The target was a polymerase beta nucleotidyltransferase domain-containing protein from Alphaproteobacteria.

Target sequence: MTVWLRAAMAGATANLQTAFLFGSAIDPKAVARDIDIVLVTKEGAGEKGWHAIRDWRDRLAVDFEERFHMPLSAMVVTPSEWAEIDGVVVREREVLI

Starting binder sequence: QGSISVKYKDGKIEVRNVSKNQKLSVTLDKETGKAKLSFQGKFVASSEIKDPEKFEKDVEELLEKLEKGEISIFQAFTEIKDLIHDNN

The two are predicted to dock like this:
């Protein structure tokens, strides 16, 4: 699962700064029913870069669900938006890239 | 799954997943068109919505999916954030 996700991130590196896995998928006490990801765009990617990552994310979610039979929820954020939610909305996490 | 509670009042929508202590709040001021999105009490995004009636309808459709268990509260949060981003 995470190996597949990390490999998929290689297709988005032009506009993607970092990506985090969080939520039930990283909780050893939980049975994950879906996969939660945050995708942080590169500084300066602008609207074009944000839309490119969003479109890529939408295809990834379809491909993920077809392969693993689980929904993937992936939020695309700019670095300034990430600064607002880091440590508040997303606390414990695993780095994908 | 968890217990989802959705409350609608005077342009404010509050969604709670009580079993996971999660709260999503969306407000829309129909006079100004200003929408606000919060998650876990944290203000995340706002924009002046060009078509408030369409925004309200799109949000309601997402909340129906959430109540049916077709999407998670984080997926609903994600999609509403995308709507706010695209409407500025």
């Amino acid at each position: 699962m995470t190996v597949w996700l990390r490999a998929a991130m290689a297709g988005a590196t032009a506009n993607l700064q970092t990506a985090f896995l969080f939520g039930s998928a990283i909780d050893p006490k939980a049975v994950a029913r879906d996969i939660d990801i945050v995708l942080v765009t590169k500084e300066g990617a602008g609207e074009k870069g944000w839309h490119a990552i969003r479109d890529w994310r939408d295809r990834l979610a379809v491909d993920f669900e077809e392969r693993f039979h689980m929904p993937l929820s992936a939020m695309v954020v700019t670095p300034s938006e990430w600064a607002e939610i880091d440590g508040v909305v997303v606390r414990e996490r695993e780095v994908l890239i | 799954q968890g217990s989802i509670s959705v409350k609608y009042k005077d342009g404010k929508i509050e969604v709670r997943n009580v079993s996971k202590n999660q709260k999503l709040s969306v407000t829309l001021d129909k006079e100004t068109g200003k929408a606000k999105l919060s998650f876990q009490g944290k203000f995340v995004a706002s924009s002046e919505i060009k078509d408030p009636e369409k925004f309200e309808k799109d949000v309601e459709e997402l909340l129906e999916k959430l109540e049916k268990g077709e999407i998670s509260i984080f997926q609903a949060f994600t999609e509403i954030k995308d709507l706010i981003h695209d409407n500025n």

All structures and outcomes here were computed, and none was confirmed by experiment.

## Trial 1: Ser38Ala

Ser38Ala, applied to the starting binder, yielded about the same predicted binding. Neither residue at this site in the binder's fourth strand kept a steady contact with the target, so the hydroxyl apparently contributed little. The starting binder remained the working design.

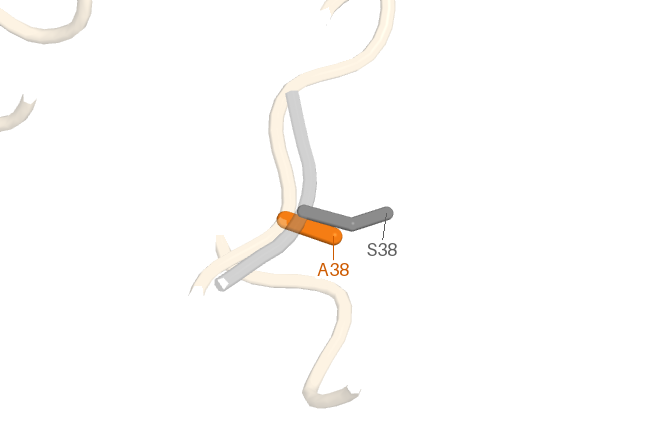
Ser38Ala, with no target residue near enough to draw; close-ups show the old side chain in gray, the new in orange and target residues in blue. These views use one predicted model apiece and draw its polar contacts as dashes; a bond that most other predictions lack is treated as absent in the text.

## Trial 2: Lys81Tyr

In this binder, Lys81Tyr sharply reduced predicted binding. Lys81, in the second helix, had lain against target Met75, hydrogen-bonded to the Val76 backbone and formed a salt bridge with target Glu81. The variant could not be placed reliably, so the cause was uncertain, though a rigid ring may have fitted poorly where a flexible chain had been. Lysine stayed.

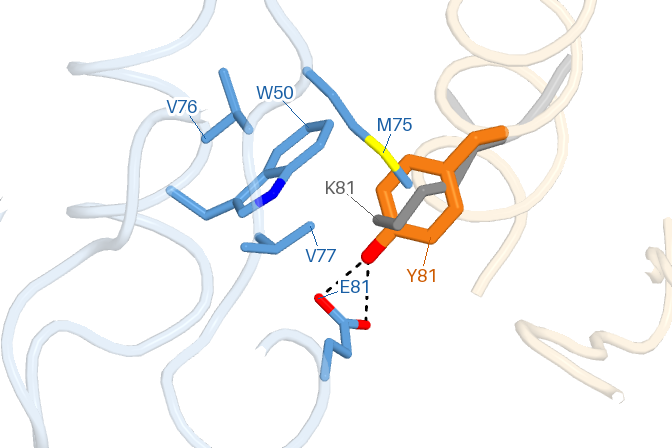
Lys81Tyr with target Trp50, Met75, Val76, Val77 and Glu81.

## Trial 3: Lys42Arg and Lys81Ile

When Lys42Arg and Lys81Ile were applied together, predicted binding went up. Arg42, in the fifth strand, kept the salt bridge to target Glu84 and added a hydrogen bond to its backbone. Ile81 gave up lysine's polar contacts but still touched target Met75. Binder Gln40, Phe74 and Phe77 also gained contacts with target Val88, Val89 and Ile85, respectively, suggesting a closer fit along this hydrophobic stretch. Neither substitution could be credited alone, and both entered the working design.

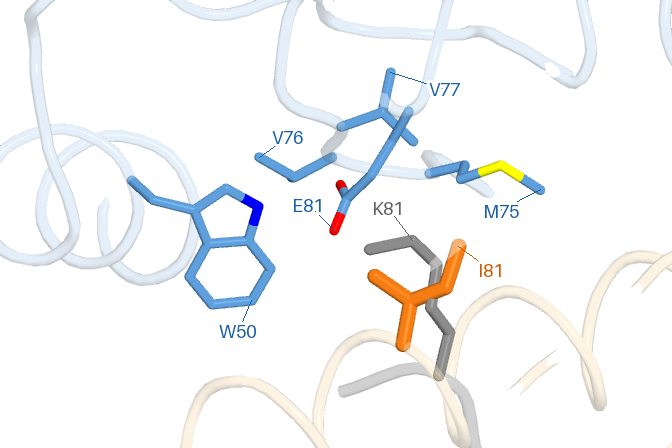
Lys81Ile with target Trp50, Met75, Val76, Val77 and Glu81.

## Trial 4: Val44Glu and Asp86Glu

For Val44Glu with Asp86Glu, the predicted binding outlook was strongly negative. Val44, in the fifth strand, had rested against target Glu81 and Ile85, whereas Glu44 only grazed Glu84. In the second helix, Glu86 kept the salt bridge to target Arg54 but lost the hydrogen bond to His51. Binder Phe43 gained contacts, but Arg42 lost its bonds to target Glu84 and Phe74 left target Asp36. An acid beside two target glutamates plausibly disturbed the strand, although the two effects were not separated. Both substitutions were dropped.

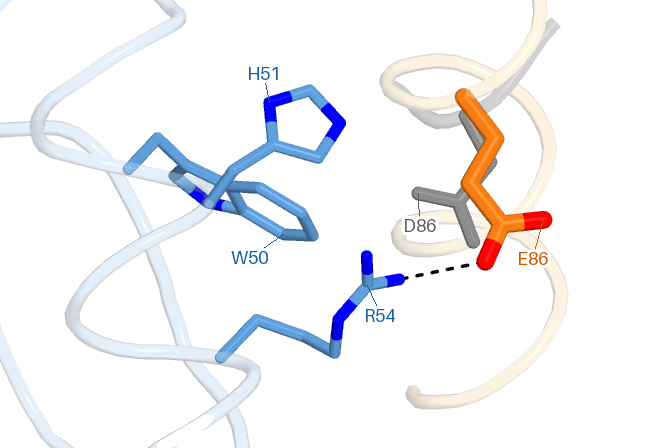
Asp86Glu with target Trp50, His51 and Arg54.

## Trial 5: Ile81Phe

Ile81Phe yielded a binder predicted to hold the target more loosely. The ring reached target Val77 and Glu81 as well as Met75, but binder Gln40 lost target Val88, Phe77 lost Ile85, and Arg42 lost its hydrogen bond to the Glu84 backbone. Together with the tyrosine result, this suggested that an aromatic ring here pushed neighboring contacts apart. Ile81 was retained.

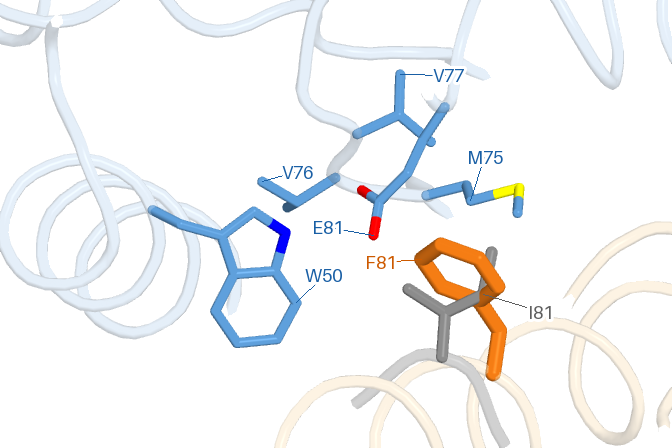
Ile81Phe with target Trp50, Met75, Val76, Val77 and Glu81.

## Trial 6: His85Ile

In the working design, His85Ile greatly reduced predicted binding. His85, in the second helix, had hydrogen-bonded to target Glu47 and Glu81 while leaning on Trp50. The variant had no dependable modelled position, but isoleucine's inability to make those hydrogen bonds offered a likely explanation. Histidine stayed.

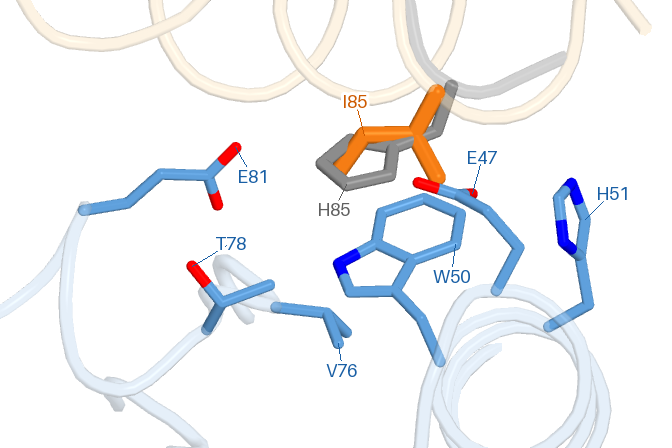
His85Ile, laid onto the earlier design's pose, with target Glu47, Trp50 and Glu81.

## Trial 7: Phe77Met

Once Phe77Met was applied, predicted binding rose. Phe77, in the second helix, had touched target Met75, Ile85 and Val89, while methionine touched only Met75 and Val89. The contacts alone did not explain the gain, though a flexible hydrophobic chain may have settled into this patch more easily than a ring. Met77 was carried forward.

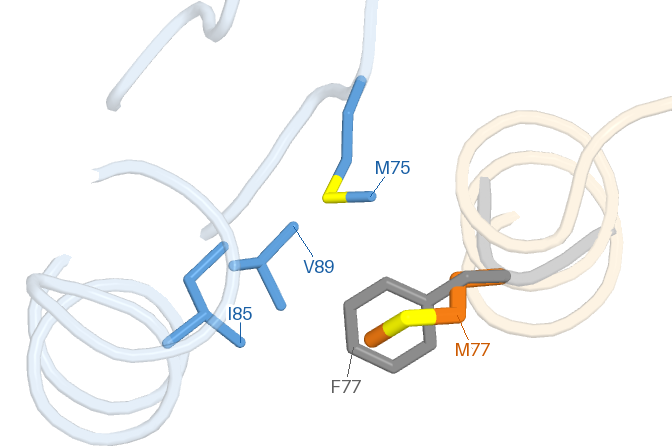
Phe77Met with target Met75, Ile85 and Val89.

## Trial 8: Gln75Lys

The predicted binding outlook for Gln75Lys was roughly neutral. Gln75, in the second helix, had hydrogen-bonded to target Ser73, which lysine only brushed. That bond therefore seemed to matter little. The working design kept glutamine.

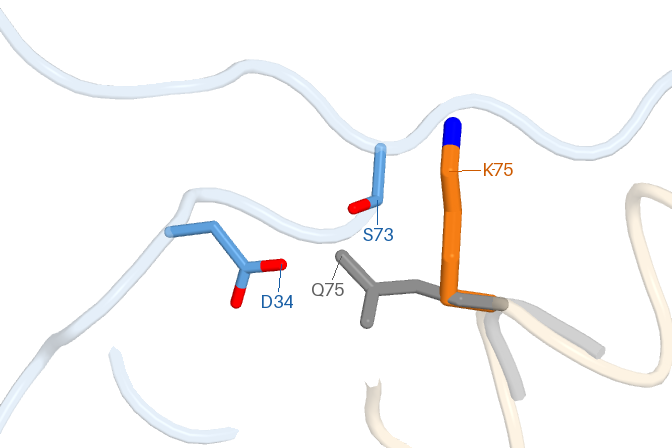
Gln75Lys with target Asp34 and Ser73.

## Trial 9: Gln1Met and Arg42Lys

Gln1Met and Arg42Lys, applied together, yielded a looser binder in the prediction. Neither residue at the binder's N-terminus contacted the target steadily. Lys42 still touched target Val88 but lacked arginine's salt bridge to Glu84, which binder Phe43 now lay against. The lost bridge was the likelier cause, since arginine's broad guanidinium group can meet a carboxylate in more ways, but it was not tested alone. Neither substitution was kept.

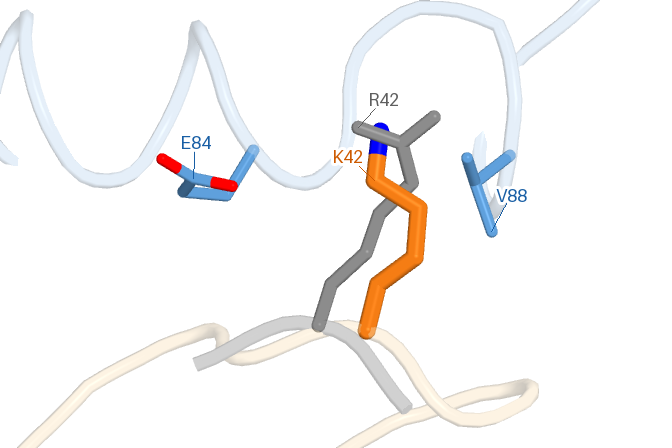
Arg42Lys with target Glu84 and Val88.

## Trial 10: Asp82Pro

In this binder, Asp82Pro cut predicted binding severely. Asp82 had formed a salt bridge with target Arg57 and rested against Trp50. No trustworthy arrangement emerged for the variant. Proline removed the charge and, lacking a backbone NH, probably also distorted the second helix, which carried much of the interface. Aspartate stayed.

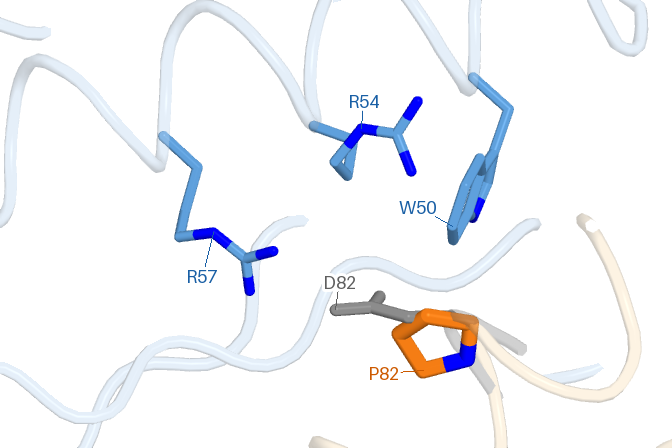
Asp82Pro with target Trp50, Arg54 and Arg57.

## Trial 11: Gln22Leu

With Gln22Leu applied, predicted binding went up. Gln22, in the binder's third strand, had no steady target contact, whereas leucine met target Ile26. Binder Met77 also gained target Ile85, while Phe39 and Phe74 lost target Val89 and Phe74 lost target Phe22. A hydrophobic side chain may have suited this spot, but the mixed changes left the reason unclear. Leu22 joined the working design.

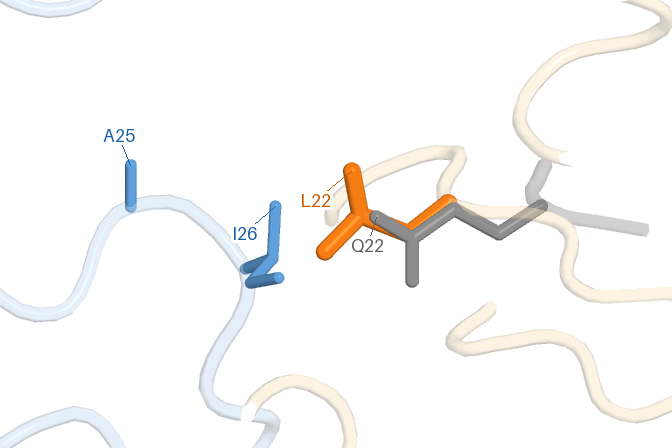
Gln22Leu with target Ala25 and Ile26.

## Trial 12: Lys20Thr and Arg42Met

Lys20Thr combined with Arg42Met had a negative outlook for predicted binding. Lys20, in a binder loop, had touched target Asp27 and hydrogen-bonded to its backbone, and the shorter threonine made no lasting contact. Met42 preserved the contact with target Val88 but could not form the salt bridge to Glu84. Either loss could have accounted for the decline, and both substitutions were discarded.

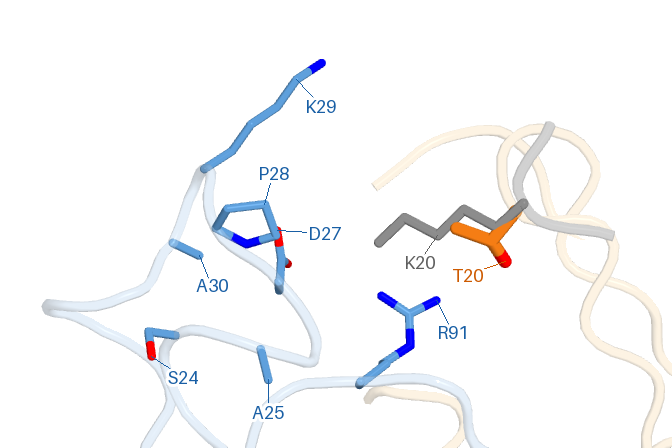
Lys20Thr with nearby target residues including Ala25, Asp27, Pro28 and Lys29.

## Trial 13: Leu22Ile

Leu22Ile yielded a binder about equivalent to the working design in predicted binding. Isoleucine did not maintain leucine's contact with target Ile26, so that contact probably did not explain the earlier gain by itself. Either hydrophobic residue appeared acceptable, and Leu22 remained.

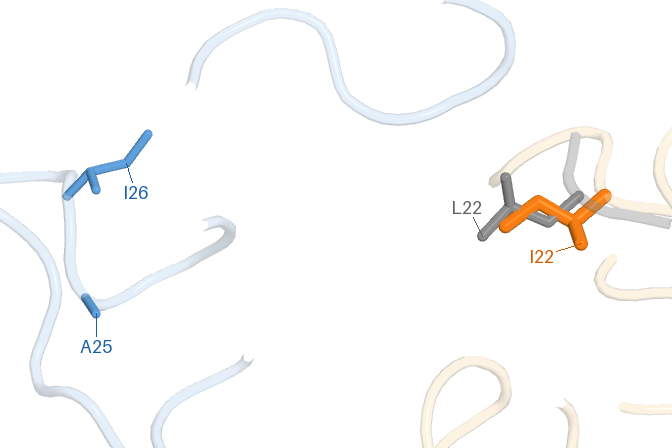
Leu22Ile with target Ala25 and Ile26.

## Trial 14: His85Tyr

In the working design, His85Tyr lowered predicted binding by a large margin. The variant could not be positioned with confidence. Tyrosine offered a ring and a hydrogen-bond donor, but was perhaps too long to reproduce histidine's fit against target Trp50, Glu47 and Glu81. As with isoleucine, the result pointed to a site needing both compact shape and polar atoms. His85 was retained.

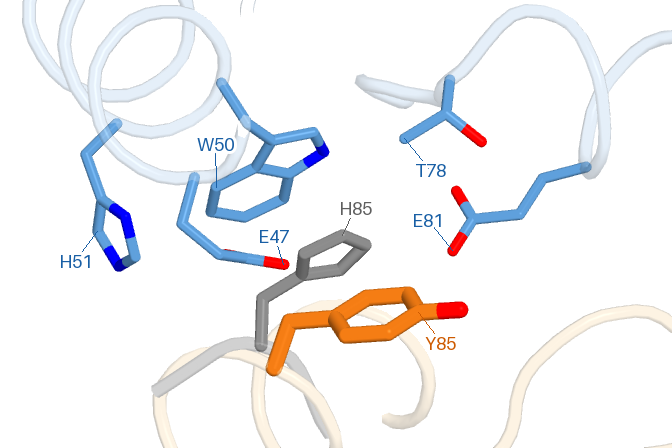
His85Tyr, laid onto the earlier design's pose, with target Glu47, Trp50 and Glu81.

## Trial 15: Phe43Val and Asn88Lys

When Phe43Val and Asn88Lys were introduced, predicted binding increased. Position 43, in the fifth strand, only skimmed target Glu84 with either residue. At the binder's C-terminus, Asn88 had hardly reached target Glu47, whereas the longer, positive lysine lay against it and formed a salt bridge. That charge pair was the more evident explanation, although it was not isolated. Both substitutions were carried forward.

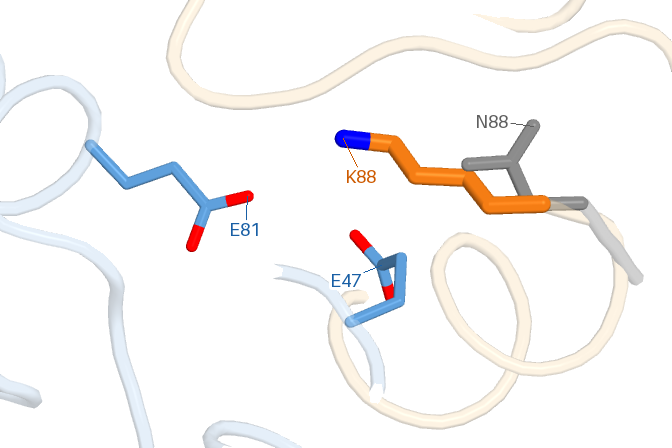
Asn88Lys with target Glu47 and Glu81.

## Trial 16: Thr78Ser and Asp86Phe

The predicted outlook for Thr78Ser with Asp86Phe, both in the second helix, was negative. Ser78 kept threonine's contact with target Met75 and added a hydrogen bond to the Ala74 backbone. Phe86 spread across target Trp50, His51 and Arg54 but gave up the salt bridge to Arg54. Binder Phe39 and Phe74 also regained target Val89, and Phe74 regained target Phe22. Losing the charge pair or threonine's methyl group may have outweighed these additions. Neither substitution was adopted.

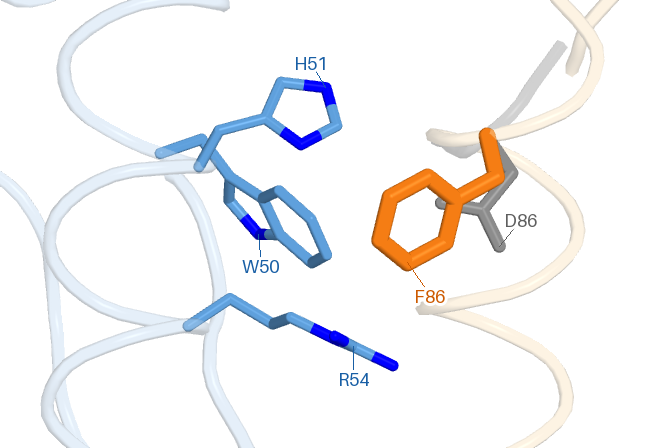
Asp86Phe with target Trp50, His51 and Arg54.

## Trial 17: Ala45Ser

Ala45Ser yielded essentially unchanged predicted binding. Ala45, in the fifth strand, had touched target Glu81, and serine added a hydrogen bond to it. The bond may only have repaid the cost of stripping water from the two polar groups. Alanine stayed.

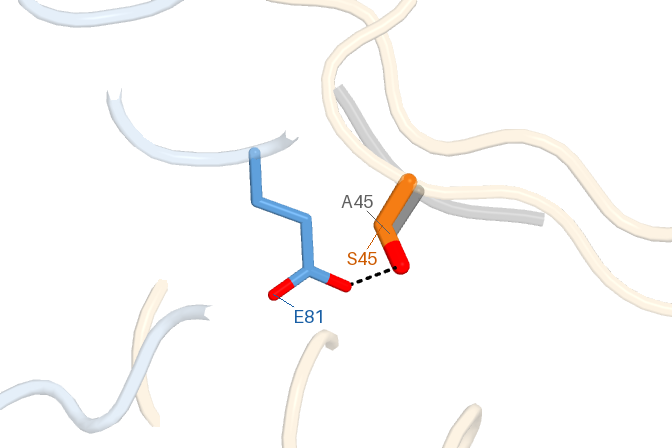
Ala45Ser with target Glu81.

## The final design

The best design came from trial 15 and carried Gln22Leu, Lys42Arg, Phe43Val, Phe77Met, Lys81Ile and Asn88Lys. Its predicted binding was far better than the starting binder's, and its interface was modelled with confidence.

Final sequence: QGSISVKYKDGKIEVRNVSKNLKLSVTLDKETGKAKLSFQGRVVASSEIKDPEKFEKDVEELLEKLEKGEISIFQAMTEIIDLIHDNK

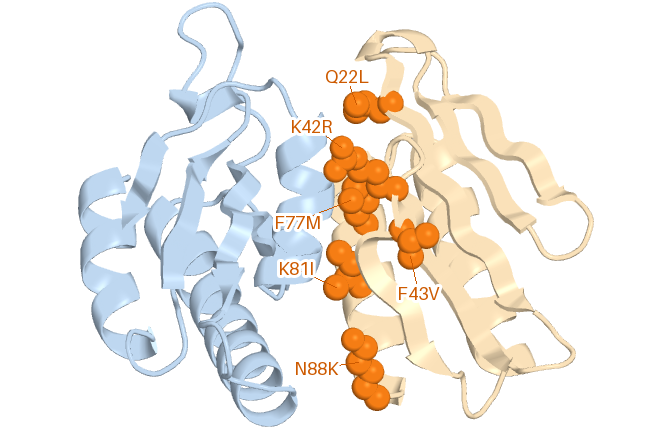
The final complex, with the target in pale blue, the binder in pale orange and side chains that differ from the start as orange spheres.

## What the target wanted from a binder

The predictions favored a hydrophobic center surrounded by matched polar contacts. Binder Phe74, Met77, Thr78 and Ile81 gathered around target Met75, with non-aromatic hydrophobic side chains preferred at 77 and 81. Binder Phe39 and Gln40 covered target Val88, and Val44 met target Ile85. Leucine or isoleucine suited binder position 22, although it had no steady contact in the final complex.

Around that center, the favored design placed His85 against target Trp50, Glu47 and Glu81, acidic Asp82 and Asp86 opposite target Arg57 and Arg54, and basic Arg42 and Lys88 opposite target Glu84 and Glu47. Binder positions 38, 45 and 75 tolerated the substitutions tried.

The predictions disfavored aromatic rings at binder position 81, isoleucine or tyrosine at 85, and proline at 82. They also argued against an acid at 44 and against replacing Arg42 or Asp86, though that evidence came only from paired substitutions. Extra contacts alone did not ensure better predicted binding, particularly when they came at the expense of an existing salt bridge or neighboring packing.